Designing an antibody Fv against an ABM domain-containing protein

The target is an ABM domain-containing protein from Comamonadaceae, possibly one domain of it. Structures and outcomes alike are computed, with binding judged from models of the complex rather than measured.

Target sequence: MRAVMVRYRVKPEMAAENERLVRAVYAELQAVKPAGLSYQTHKLADGVSFVHVAMYGDGVLESPLPGLTAFKAFTADIKARCDELPVTQELQPIGFFSSLS

Starting design: VH: DVQLQESGPSLVKPSQTLSLTCSVTGDSFGFNPWSWIRKFPGNRLEYMGFVSFSGNTDYNPSLKSRISITRDTSKNQYYLDLNSVTTEDTATYYCANFFGDYWGQGTLVTVSA VL: DIVLTQSPATLSVTPGNSVSLSCRASQSVKGVLHWYQQKSHESPRLLIKYAKTLESGIPSRFSGSGSGTDFTLSINSVETEDFGMYFCQQDYESPTTFGGGTKLEIK

Folding the sequences together gives this model.
Amino acid sequence: MRAVMVRYRVKPEMAAENERLVRAVYAELQAVKPAGLSYQTHKLADGVSFVHVAMYGDGVLESPLPGLTAFKAFTADIKARCDELPVTQELQPIGFFSSLS
Amino acid sequence: DVQLQESGPSLVKPSQTLSLTCSVTGDSFGFNPWSWIRKFPGNRLEYMGFVSFSGNTDYNPSLKSRISITRDTSKNQYYLDLNSVTTEDTATYYCANFFGDYWGQGTLVTVSA
Amino acid sequence: DIVLTQSPATLSVTPGNSVSLSCRASQSVKGVLHWYQQKSHESPRLLIKYAKTLESGIPSRFSGSGSGTDFTLSINSVETEDFGMYFCQQDYESPTTFGGGTKLEIK
């Protein structure tokens, strides 16, 4: 199992647009339901910083995210939206639990 | 309120380059990808490609050798160039935002000798 | 390329009656199927995203269903402003493709 975190900060005037683009990714994820992916996105309390965490099951060799049309739209101009560029950090999964509906 | 308007010649000769402009008004942020779509006689729609605000492009593979989509962010304009046209390129050409919420009214381009 | 086949090509209906329009994909597009309306001399208008999600400002008499290869756009109690062309679009696999359309006309 592999996990990755990406953190970035958008320009204040771009926060609503970034969130709209991310919500479009999740709409597509609900329609496609790719196997072997756990994905979550959070906007921090400053209203302009975002954290994405992706986890990939064993046997998932390539992320399904780049194949999503909405993900292409989200990433196409991400650097132009940012005050602090995306930083990728490889994570070692230690545990996972959810009972949310 | 986002509005899109296509402009360019209505008649192009075979082997020439078809060049169209999409002018966008009312987009406060300007950071959306913009697409070109065409509608052939007989109501067949074809996605041509997009350009992002940063200049990144994605083209329909069937057109990749002939198409160029560019932009001028200072004018809020997006451009389609389609090289080496034939009569089979006769269509109504639309610009639209990437998600399909906003479309221009379309412009008919006829390719004829 | 994924081929979308819409049927019927033309559908005649008396206002007040309900209709269903079919879109079938040559291979699975999962739920990444959108519906557009195009009236005469107008631009396409997005109605439904991801098979089932109604766009903001679209009347609730429109609904969508289906997944995989078989999709349906339903219009309950058709109104006079609903006549025109309806197109489906898949955006699951590049290149994105459109169906050939269904013309909805007054009976």

HC and LC mark the binder's heavy and light chains, each numbered sequentially. The starting design sits on a helical surface. HC Ser52, Phe53 and Ser54 hydrogen-bond to target Asp77, while HC Phe99 rests on target Leu21, Ala24 and Ala73. LC Tyr50 covers target Ala27, Glu28 and Ala31, and LC Tyr92 meets target Val32. Each mutant is compared with the parent sequence, the best design so far.

1. What do LC Gly31Ala and LC Tyr50Asn do? Prediction: affinity decreases sharply, and the model finds no reliable placement. In the parent, LC Gly31 shares a backbone hydrogen bond with target Ala31. Asparagine may cover the neighbouring helix less well than tyrosine, but the two effects are not separated.

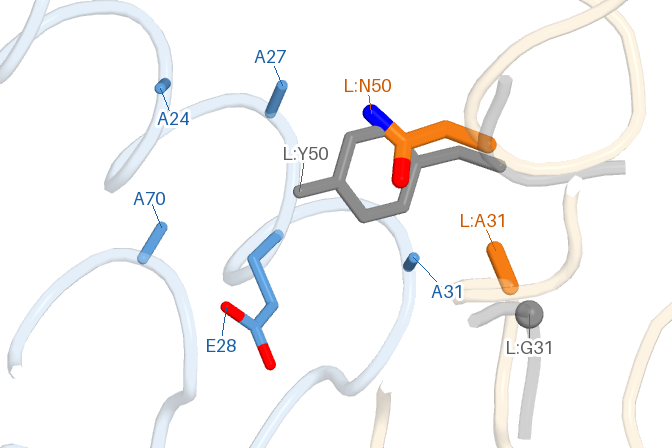
LC Tyr50Asn and Gly31Ala are overlaid on the parent pose near target Ala27, Glu28 and Ala31, with old side chains gray, new ones orange and target residues blue. Only one of the repeated predictions is pictured each time, with dashes for its possible hydrogen bonds; a bond that most other predictions lack is treated as absent in the text.

2. How do HC Phe31Val and HC Ser52Tyr fare? Prediction: a large decrease in affinity, with the pose uncertain. Valine may fall short of target Met14 and Ala80, which phenylalanine contacts. Tyrosine may be too bulky to take over serine's bond to target Asp77.

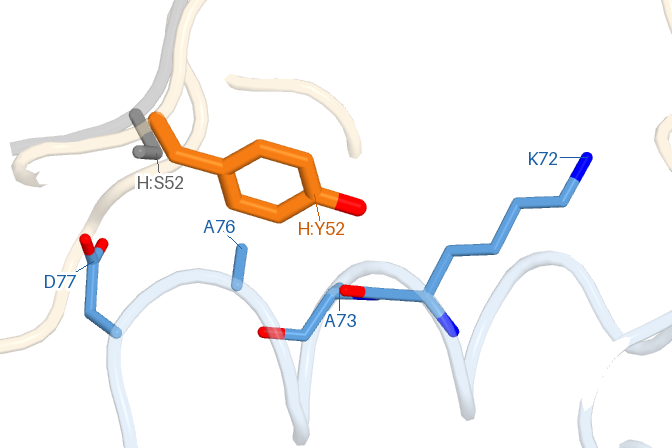
HC Ser52Tyr is overlaid on the parent pose near target Ala73 and Asp77.

3. What follows from HC Asn32Arg with LC Asp91Phe? Prediction: affinity is essentially unchanged, and the parent stays. Arginine trades a hydrogen bond to target Arg20 for a salt bridge with target Glu17, but brings like charge near Arg20. Phenylalanine keeps the packing and backbone bond to target Thr69, losing the side-chain bond. Gains and losses may cancel.

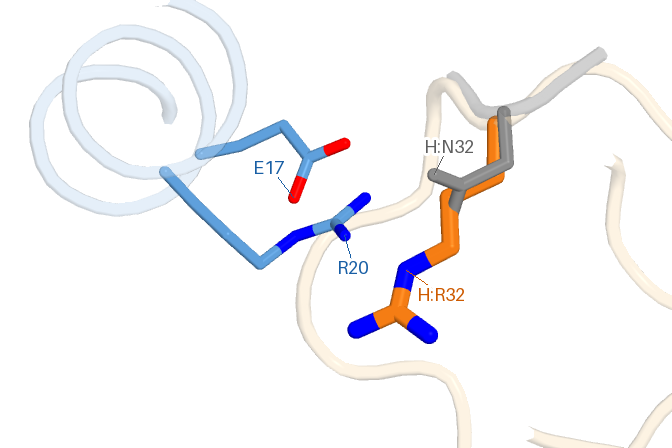
HC Asn32Arg is shown with target Glu17 and Arg20.

4. What about HC Ser52Arg and LC Tyr92Ile? Prediction: affinity decreases greatly, and no dependable pose emerges. Arginine complements target Asp77 in charge, but may not fit where serine does. Isoleucine also removes the ring lying against target Val32.

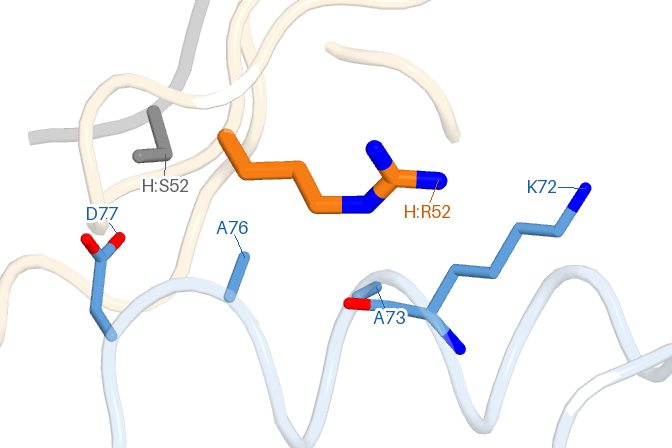
HC Ser52Arg is overlaid on the parent pose near target Lys72 and Asp77.

5. What is the effect of HC Phe31Met and HC Asp101Glu? Prediction: affinity increases, and both mutations enter the parent sequence. The contacts do not readily explain this. Methionine gives up phenylalanine's hold on target Met14 and Ala80, and neither acid at HC 101 consistently touches the target. Elsewhere, HC Phe29 now leans on target Arg20.

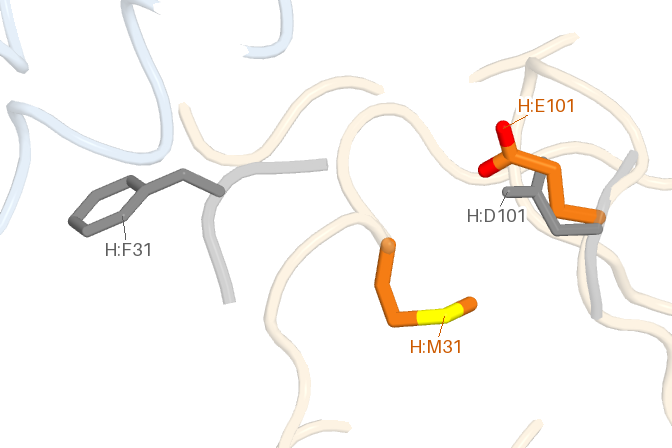
HC Phe31Met and Asp101Glu are shown with the old binder overlaid on the new pose, and no target residue close enough to draw.

6. How does the Fv respond to HC Gly30Ala and LC Tyr92Arg? Prediction: affinity decreases steeply, leaving the binding geometry unresolved. HC Gly30 has no regular target contact, though alanine could restrict its loop. Arginine puts a charge where tyrosine meets the nonpolar target Val32, a plausible mismatch.

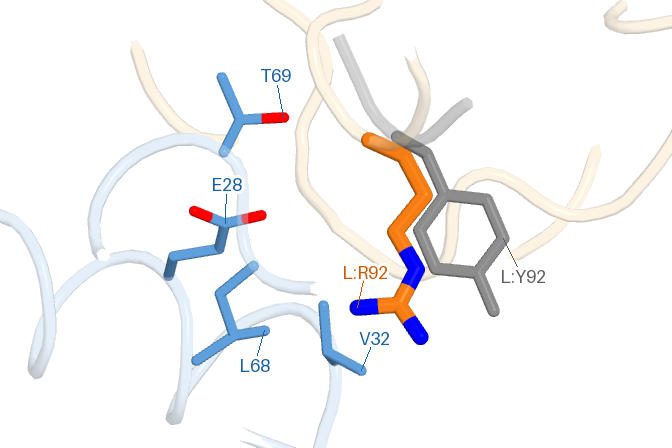
LC Tyr92Arg is overlaid on the parent pose near target Glu28 and Val32.

7. What happens with HC Ser52Lys and LC Asp91Asn? Prediction: a large decrease in affinity, without a trustworthy pose. Asparagine could in principle keep aspartate's backbone bond to target Thr69. Lysine, like tyrosine and arginine, may crowd serine's place beside target Asp77, although each comes with a second mutation.

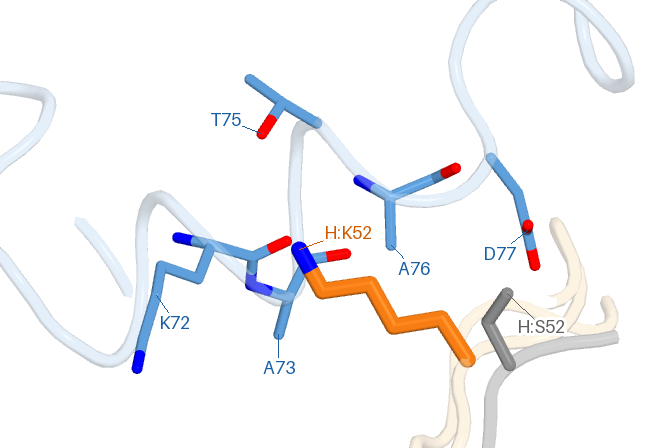
HC Ser52Lys is overlaid on the parent pose near target Lys72 and Asp77.

8. Where do HC Phe53His and LC Val32Gln lead? Prediction: affinity decreases greatly, and the Fv cannot be placed with confidence. HC Phe53 bonds to target Asp77 through its backbone, while LC Val32 only grazes target Glu28, Ala31 and Val32. Both replacements are more polar, but these contacts leave the loss unexplained.

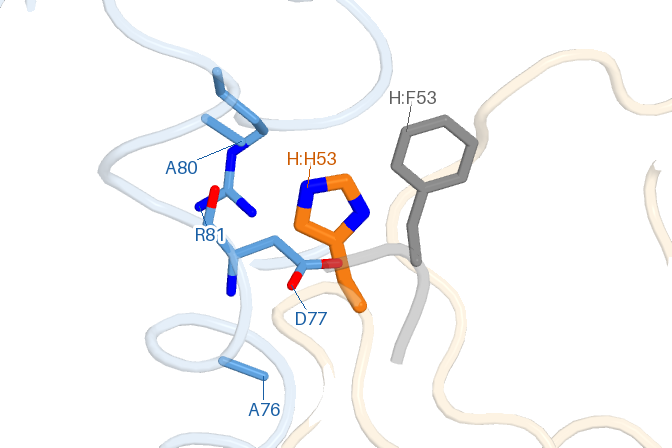
HC Phe53His is overlaid on the parent pose near target Asp77, Ala80 and Arg81.

9. What comes of HC Phe53Asp and HC Ser54Ala? Prediction: affinity decreases sharply, with no credible pose. Both parent residues bond to target Asp77. Alanine removes a bonding hydroxyl and aspartate brings like charge nearby, so either could disturb this cluster.

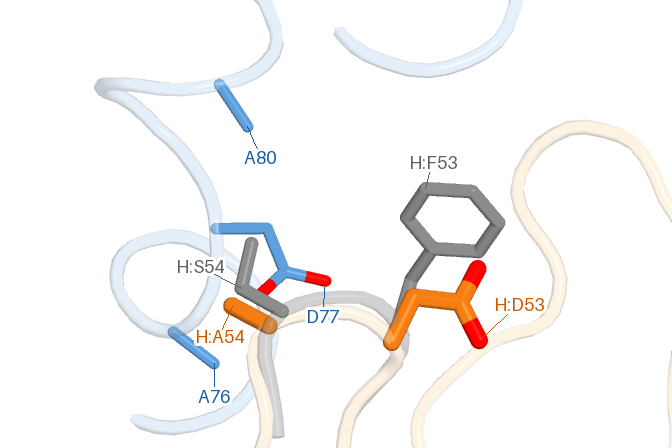
HC Ser54Ala and Phe53Asp are overlaid on the parent pose near target Ala76, Asp77 and Ala80.

10. How do HC Phe53Arg and LC Tyr50Ser compare with the parent? Prediction: a steep decrease in affinity, and an uncertain placement. Serine probably cannot span target Ala27, Glu28 and Ala31 as tyrosine does. At HC 53, positive, negative and polar replacements all appear in poor mutants, so phenylalanine may help shape the loop at target Asp77.

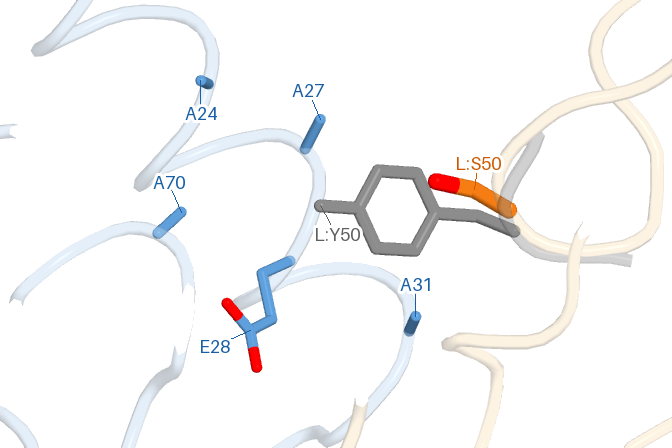
LC Tyr50Ser is overlaid on the parent pose near target Ala27, Glu28 and Ala31.

11. What do HC Asn32Asp and LC Asp91Thr bring? Prediction: affinity increases, and both are carried forward. Asparagine only brushes the target in this parent, whereas aspartate forms a salt bridge with target Arg20, despite like charge from target Glu17. Threonine preserves the packing and backbone bond to target Thr69. The salt bridge may contribute, but is not tested alone.

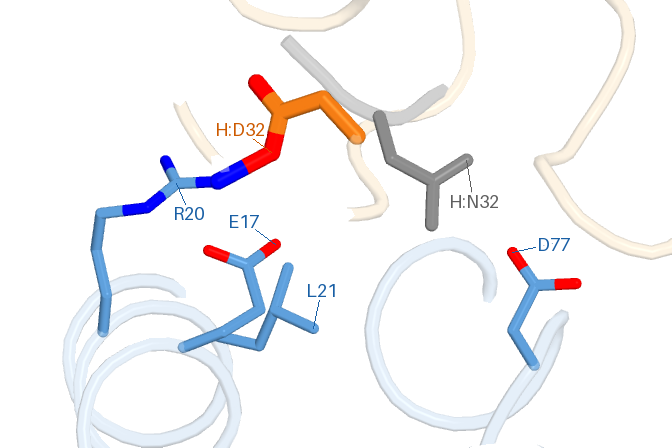
HC Asn32Asp is shown with target Glu17, Arg20, Leu21 and Asp77.

12. What changes with HC Gly30Arg and HC Phe99Tyr? Prediction: affinity decreases. Glycine just skims target Glu17, while arginine lies against the like-charged target Arg20. Tyrosine keeps target Leu21 and Ala24 but loses Ala70 and Ala73, perhaps because its hydroxyl suits this nonpolar patch poorly. HC Phe29 gains contact with target Met14, evidently too little to compensate.

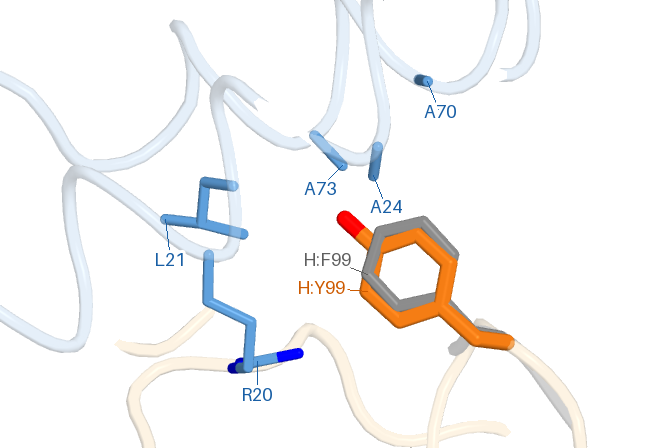
HC Phe99Tyr is shown with target Leu21, Ala24, Ala70 and Ala73.

13. What results from HC Pro33Leu and LC Gly31Ala? Prediction: affinity increases, making this the new parent sequence. Leucine, like proline, rests on target Ala73. Alanine keeps the backbone bond to target Ala31 and adds packing there, while HC Asp58 gains a salt bridge with target Lys72. Closer nonpolar fit may help. This also casts suspicion on LC Tyr50Asn in mutant 1, although the parent differs.

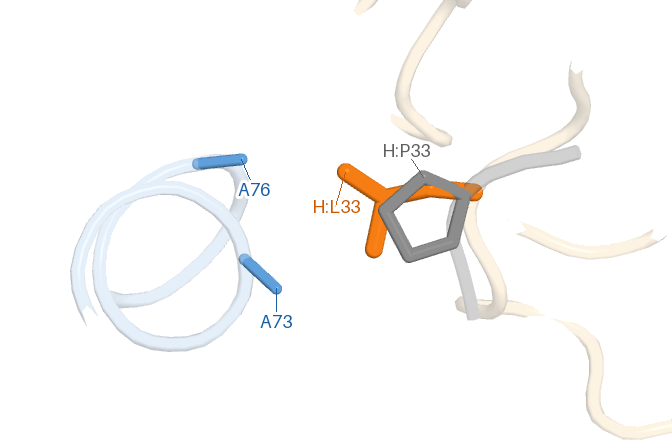
HC Pro33Leu is shown with target Ala73 and Ala76.

14. How do HC Phe29Tyr and LC Tyr50Val perform? Prediction: affinity decreases greatly. HC Phe29 has no consistent contact in this parent, and tyrosine only grazes target Glu13 and Met14. Valine reaches target Ala27 and Ala31 but loses Glu28, again suggesting that LC 50 benefits from a broad ring.

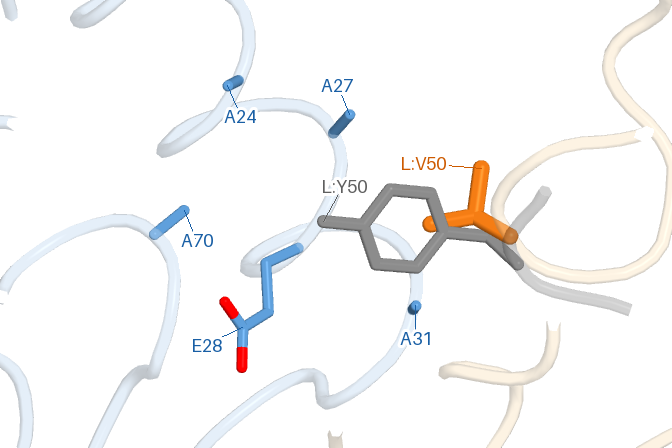
LC Tyr50Val is shown with target Ala27, Glu28 and Ala31.

15. What do HC Met31Phe and HC Asp58Glu do? Prediction: a decrease in affinity. In this parent, methionine contacts target Met14 and Ala80; phenylalanine meets Met14, Glu17 and Arg81 instead. Glutamate keeps the salt bridge to target Lys72 and adds packing, and HC Phe53 gains target Ala80. The contacts offer no clear reason for the loss.

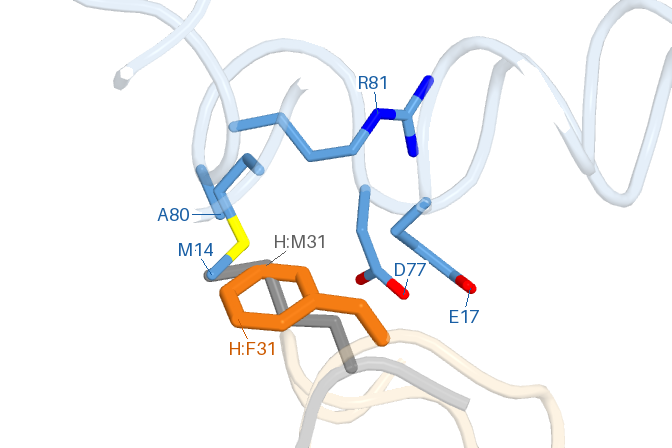
HC Met31Phe is shown with target Met14, Glu17, Ala80 and Arg81.

The best design is mutant 13, with a confidently modelled interface and much higher predicted affinity than the start. It carries HC Phe31Met, Asn32Asp, Pro33Leu and Asp101Glu, plus LC Gly31Ala and Asp91Thr.

Final design: VH: DVQLQESGPSLVKPSQTLSLTCSVTGDSFGMDLWSWIRKFPGNRLEYMGFVSFSGNTDYNPSLKSRISITRDTSKNQYYLDLNSVTTEDTATYYCANFFGEYWGQGTLVTVSA VL: DIVLTQSPATLSVTPGNSVSLSCRASQSVKAVLHWYQQKSHESPRLLIKYAKTLESGIPSRFSGSGSGTDFTLSINSVETEDFGMYFCQQTYESPTTFGGGTKLEIK

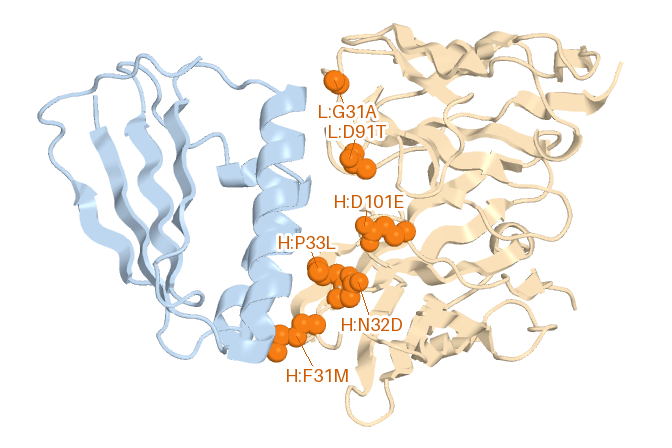
The final complex shows the target in pale blue, the binder in pale orange and side chains differing from the start as orange spheres.

What does this target want? With the caution that mutations are tested only in pairs, the predictions favor small hydroxyl side chains at HC 52 and 54, flanking HC Phe53, to bond with target Asp77. They favor nonpolar cover for the alanine-rich helices, from HC Met31, Leu33, Phe98 and Phe99 and LC Ala31. Tyrosines suit LC 50, over target Ala27, Glu28 and Ala31, and LC 92, against target Val32. LC 91 tolerates varied side chains while its backbone bonds to target Thr69.

Acids suit the target's basic residues. HC Asp58 pairs with target Lys72, and in the final model HC Glu101, rather than HC Asp32, pairs with target Arg20. The predictions argue against bulk at HC 52, polar replacements at HC 53, smaller residues at LC 50, and the combination of arginine at HC 30 with tyrosine at HC 99.